# Binding the strands and loops of a Paracoccaceae ATP-binding protein

The surface covered by this nanobody is a stretch of β-strands and adjoining loops on an ATP-binding protein from Paracoccaceae. It mixes nonpolar leucines and a prominent proline with small polar residues and a cluster of arginines. All structures and binding effects here are computational estimates, and none has been tested by experiment.

Target sequence: MRDSFSVTFLASETEARERVCAVAQRLRRAGIATERAGEIELTLAEAVNNVVEHAYAGAAPGPVRLCCDLDGRRLGVRICDLGLALPEGRPPRGKAADLSCPRADLPEGGFGWFLIRAFASSVRYDRCRGRNVLALRFDL

Starting nanobody: EVQLVESGGGQVETGGSLRLSCQASGSLDDLFAVAWFRQRPGKEREFVATIIITTGVITYGSSVKGRFTISRDNAKSTVYLQMNSLKPEDTAVYYCYAMQGWTDSWGQGTQVTVSS

The two are predicted to dock like this:
Amino acid sequence: MRDSFSVTFLASETEARERVCAVAQRLRRAGIATERAGEIELTLAEAVNNVVEHAYAGAAPGPVRLCCDLDGRRLGVRICDLGLALPEGRPPRGKAADLSCPRADLPEGGFGWFLIRAFASSVRYDRCRGRNVLALRFDL
Amino acid sequence: EVQLVESGGGQVETGGSLRLSCQASGSLDDLFAVAWFRQRPGKEREFVATIIITTGVITYGSSVKGRFTISRDNAKSTVYLQMNSLKPEDTAVYYCYAMQGWTDSWGQGTQVTVSS
């Protein structure tokens, strides 16, 4: 019923993808419907991709920790990194994109946050002692 | 929970060197990553360097790259920060940080003062 777990990994594209996929598989084994697990997987992939691309800005990849707390009604995910703060101390609101456009014409950076806010029931960001923590909640 | 104790801080002239030590209460192999942060006067705490224990991957903040080197000694359960070519702007309290699966831990900090 209740399942609490964490994963730590290097903020590289390969490791990020593998770890997010493993989380989604664990959700499916816990009985979360395939479609909902896929939505959560997409959301986590976008959130972690923001860390990969921006928190360690041009440096070698640094550490990331995902902490997951799953019960029968909700999933809480906290994503911690040691990199740069978000520019305004908060997540961007995101922008809906015209999906009929070629991929090269889509707005950079804004669409990912739009998706995160669309699928997560809450998004919170905290910067404490030089660390970033992004907290996502999903109603199941 | 791991306990972290920093040492090696002090006062040094511009251009000088210091080596900071961070001793962990248990094996370093129980940790995922160890990092150094610093807090300069009037500034928020900021990332300086990290080492991923499991892989050996090292990352530096841009303001210290080329001047600071992080290293470890597993036998002593210790992580080091070698600070060379020190500048007055490196004056700060330096903190050791450890990331584990469920928890993270901070040391109490050690003061580094670089005089002109």

Residues are numbered sequentially along each chain, without an antibody numbering scheme. The binder's CDR1 and CDR2 loops lie around target Leu10 and Pro63, while CDR3 reaches target Arg65 and Arg131. Each mutant is built on and compared with the template, the best design so far.

## Around the target's Pro63 and Arg65

Changing binder isoleucine 52 to valine and aspartate 104 to phenylalanine is predicted to diminish binding. In the template, Ile52 rests against target Leu10 and Pro63, and Asp104 forms salt bridges with target Arg65 and Arg131. The mutant cannot be placed reliably on the target. Loss of the negative charge is a plausible cause, though this pair does not separate the substitutions.

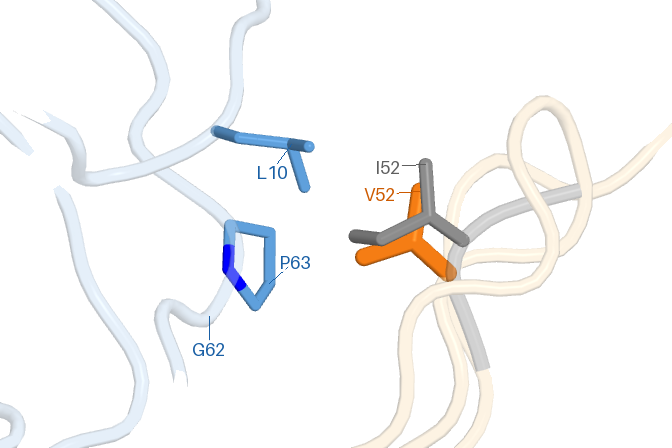
Isoleucine 52 to valine beside target Leu10, Gly62 and Pro63, with the old side chain gray, the new one orange and target residues blue. Throughout, dashed lines are the polar contacts of just the one model drawn; only those that persist from model to model count as bonds in the text.

Aspartate 104 to serine, made alone, ranks worse and also leaves the binding geometry uncertain. Serine is polar but neutral, so the result suggests that the arginines favor an actual negative charge.

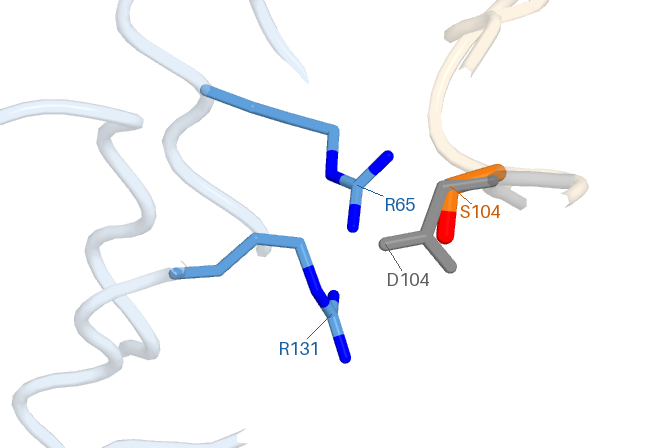
Aspartate 104 to serine, overlaid on the template's pose, with target Arg65 and Arg131.

Glycine 101 to phenylalanine is computed to be unfavorable. The template's Gly101 hydrogen-bonds through its backbone to target Ser6. A bulky ring may crowd this spot or reshape CDR3, but the mutant's model is too uncertain to tell.

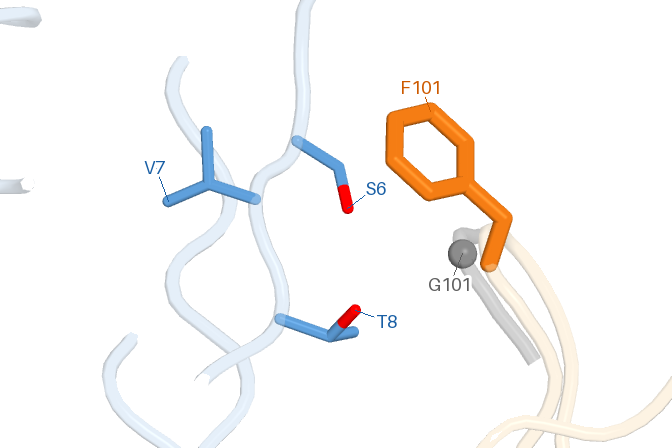
Glycine 101 to phenylalanine near target Ser6, Val7 and Thr8.

A mutant combining phenylalanine 32 to asparagine, threonine 50 to valine and glutamine 100 to glycine is predicted to bind worse. In the template, Phe32 covers target Thr8, Phe9 and Pro63, Thr50 meets the same proline, and Gln100 only grazes the target. No dependable complex emerges. Removing the aromatic ring may cost nonpolar packing, although any of the substitutions could contribute.

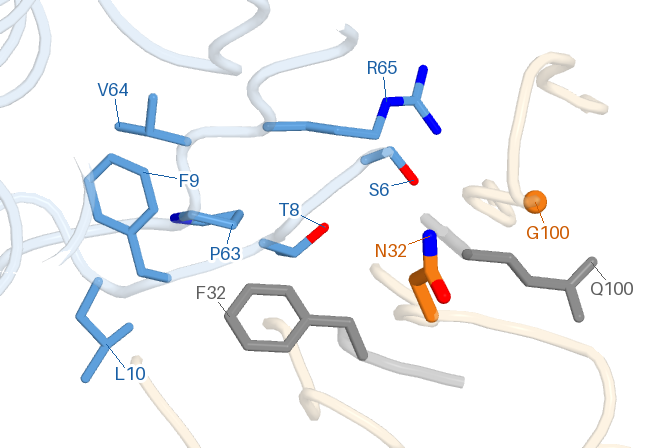
Phenylalanine 32 to asparagine and glutamine 100 to glycine, with target residues including Thr8, Phe9, Pro63 and Arg65.

Together, phenylalanine 32 to glutamine, tyrosine 97 to valine and methionine 99 to glutamate are expected to reduce affinity. Before the change, Tyr97 lies against target Leu82 and Arg131, and Met99 against target Pro63, Arg65 and Leu82. The new contacts are unresolved. Glutamate could in principle pair with Arg65, but shrinking or polarizing so many packing side chains probably outweighs any such gain.

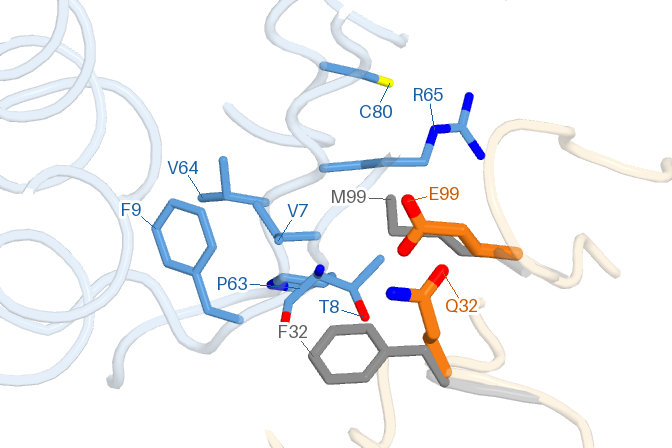
Methionine 99 to glutamate and phenylalanine 32 to glutamine, overlaid on the template's pose, near target Thr8, Phe9, Pro63 and Arg65.

Phenylalanine 32 to tyrosine ranks worse. Only a hydroxyl is added, yet the nanobody no longer finds a well-defined position. The patch formed by target Thr8, Phe9 and Pro63 may lack room or a partner for a polar group, which would also fit the asparagine and glutamine mutants. The starting design remains the template.

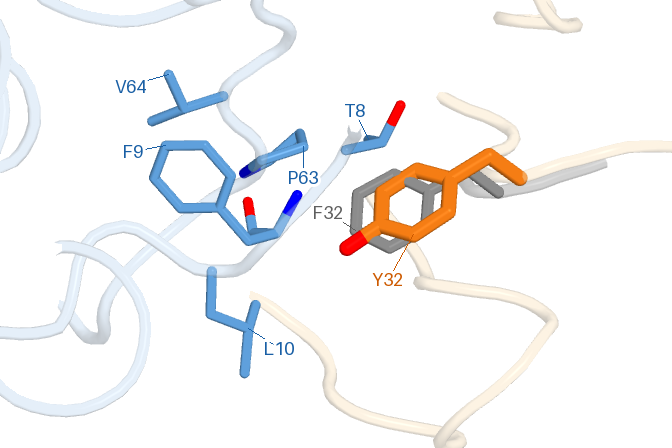
Phenylalanine 32 to tyrosine among target Thr8, Phe9, Leu10, Pro63 and Val64.

## CDR3 along the target's first strand

Aspartate 29 to serine with tryptophan 102 to threonine is predicted to boost binding, and both enter the template. Binder position 29 has no persistent contact before or after. Trp102 lies across target Ser4, Phe5, Ser6 and Cys67, whereas Thr102 merely brushes Ser6 and Arg65; meanwhile binder Met99 gains contact with target Thr8. A smaller residue may let CDR3 settle differently, but neither substitution can be credited alone.

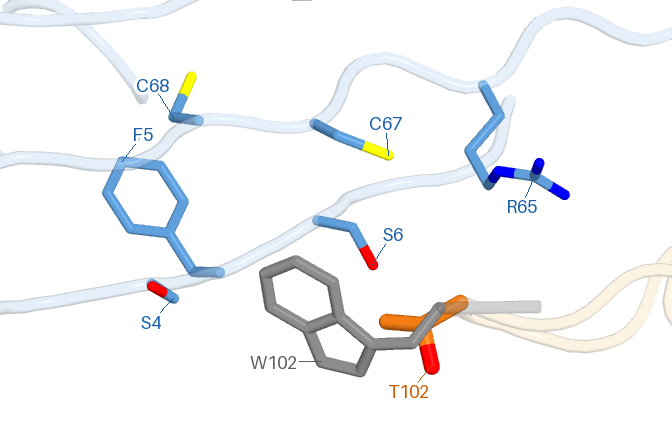
Tryptophan 102 to threonine, with target residues including Ser4, Phe5, Ser6, Arg65 and Cys67.

Threonine 103 to serine leaves predicted binding about the same and is not kept. Either residue makes only glancing contact with target Arg65, so threonine's methyl group seems to matter little.

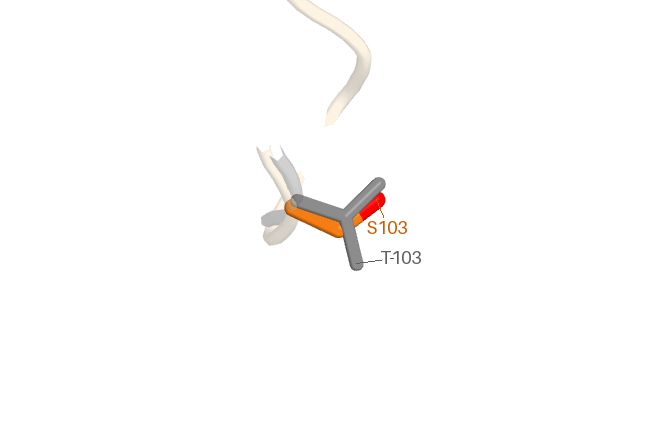
Threonine 103 to serine, with no target residue near enough to be drawn.

Glycine 101 to proline is expected to enhance affinity greatly, and it joins the template. Old and new residues alike skim target Ser6, Thr8 and Arg65, while binder Phe37 gains packing against target Arg131. These contacts hardly explain so large an effect. Proline restricts the backbone and may hold CDR3 in a suitable shape, which phenylalanine at this position would not do in the same way.

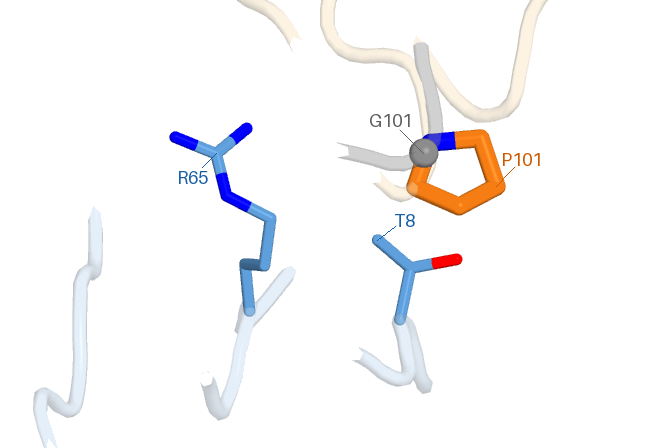
Glycine 101 to proline beside target Thr8 and Arg65.

## CDR2 and the base of CDR3

With isoleucine 52 to valine, threonine 55 to valine and glycine 56 to serine, the nanobody is predicted to bind better, and all three are carried forward. Val52 keeps the contacts with target Leu10 and Pro63, Val55 newly reaches Leu10, and binder position 56 still has no lasting contact. Binder Val57 also gains target Pro61, and binder Thr59 gains target Tyr56. Fuller nonpolar cover of Leu10 is a reasonable explanation. The tolerance of Val52 here also points to Asp104 as the likelier cause of the first mutant's decline.

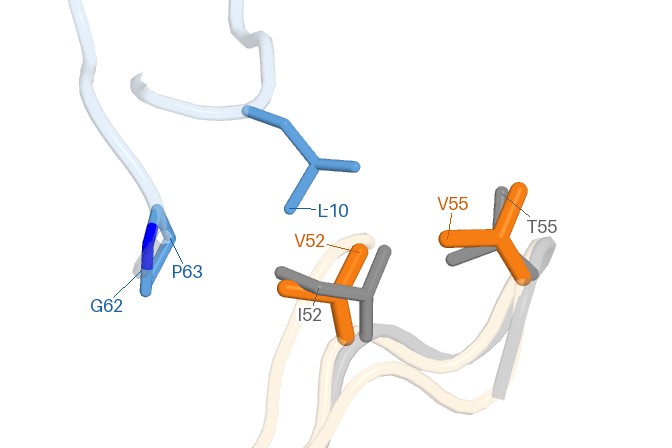
Isoleucine 52 to valine and threonine 55 to valine near target Leu10, Gly62 and Pro63.

The combination of threonine 59 to methionine, threonine 103 to asparagine and aspartate 104 to tyrosine ranks far worse. In the template, Thr59 touches target Tyr56 and hydrogen-bonds to the backbone of target Ala60 and Pro61, while the backbone of Thr103 bonds to target Arg65. The mutant gives no trustworthy arrangement, plausibly because methionine lacks the hydroxyl and tyrosine cannot replace Asp104's salt bridges.

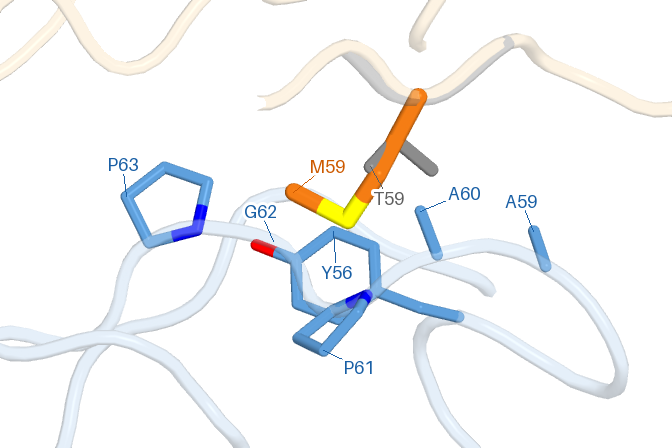
Threonine 59 to methionine, overlaid on the template's pose, with target Tyr56 and Ala59 through Pro63.

Serine 56 to glycine with threonine 103 to serine ranks about level with the template, which is retained. Binder position 56 has no stable contact either way, and Ser103 preserves the bond to target Arg65, as is reasonable for an interaction made by the backbone.

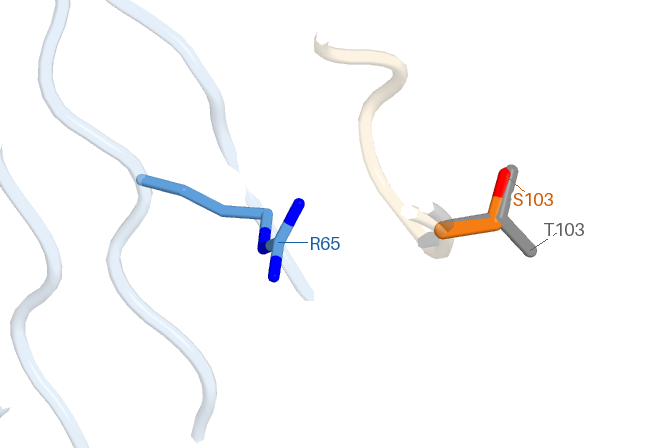
Threonine 103 to serine beside target Arg65.

Threonine 59 to tyrosine is predicted to diminish binding sharply. The ring rests on target Ala59, giving up the contact with target Tyr56 and the hydrogen bonds to Ala60 and Pro61. Binder Val57 loses target Leu10 and Pro61, and binder Met99 trades target Arg65 for Leu82. Tyrosine's hydroxyl apparently sits too far out to serve this loop, and its bulk seems to disturb neighboring contacts.

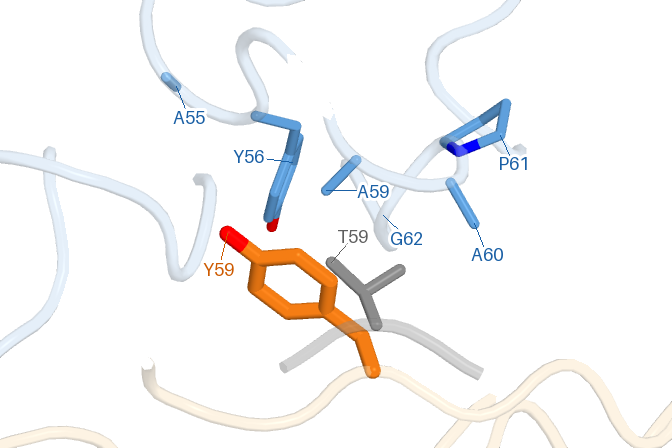
Threonine 59 to tyrosine, with target residues including Tyr56, Ala59, Ala60 and Pro61.

Threonine 59 to phenylalanine plus aspartate 104 to glycine is computed to be strongly unfavorable. No reliable binding mode is found. The mutant lacks both the hydroxyl that bonds to the target loop and the charge that pairs with the arginines, and either loss could contribute.

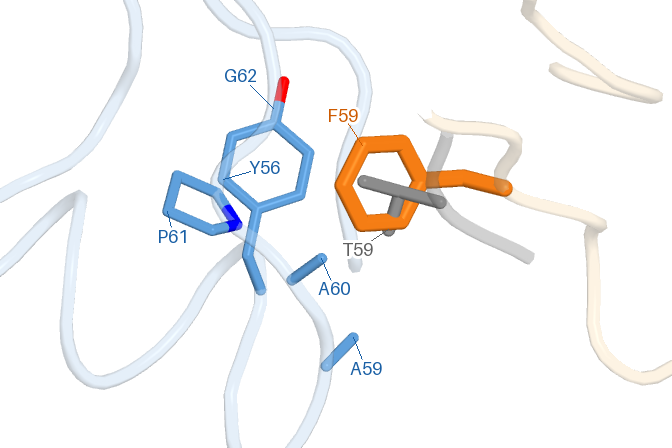
Threonine 59 to phenylalanine near target Tyr56 and Ala59 through Gly62.

Threonine 59 to valine with aspartate 104 to asparagine is expected to reduce affinity greatly, so the template stands. The new contacts cannot be assigned with confidence. Both replacements roughly preserve shape while removing the hydroxyl or the charge, suggesting that matching size is not enough.

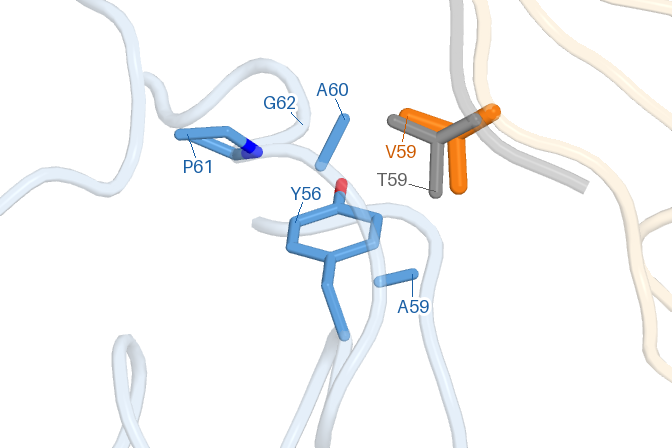
Threonine 59 to valine near target Tyr56 and Ala59 through Gly62.

## The interface as a whole

The best design is predicted to bind far better than the start. It carries aspartate 29 to serine, isoleucine 52 to valine, threonine 55 to valine, glycine 56 to serine, glycine 101 to proline and tryptophan 102 to threonine.

Final nanobody: EVQLVESGGGQVETGGSLRLSCQASGSLSDLFAVAWFRQRPGKEREFVATIVITVSVITYGSSVKGRFTISRDNAKSTVYLQMNSLKPEDTAVYYCYAMQPTTDSWGQGTQVTVSS

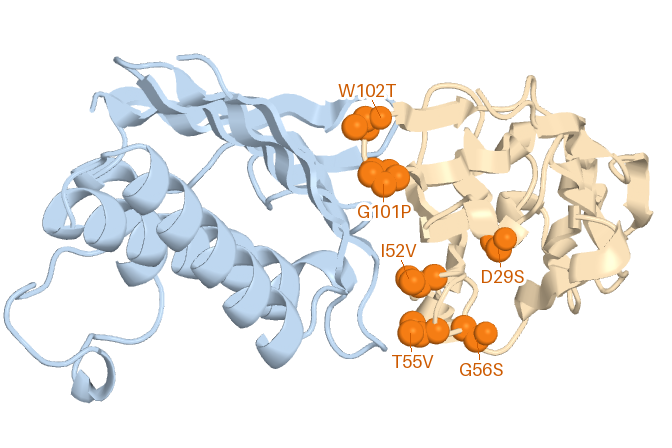
The final complex, with the target pale blue, the binder pale orange and side chains that differ from the start as orange spheres.

The predictions favor a binder with threonine at 59, offering a short hydroxyl-bearing side chain to the backbone of target Ala60 and Pro61, and aspartate at 104, offering a negative charge to target Arg65 and Arg131. They also favor nonpolar cover, with binder Phe32 over target Thr8, Phe9 and Pro63, and binder valines at 52, 55 and 57 around target Leu10. Binder Tyr97 and Met99 add packing, though neither is tested alone.

In CDR3, proline is preferred at 101, a small residue can replace tryptophan at 102, and threonine or serine serves at 103. The changes to avoid, on these estimates, are neutralizing position 104, adding bulk at 59, adding polarity at 32 and placing an aromatic ring at 101.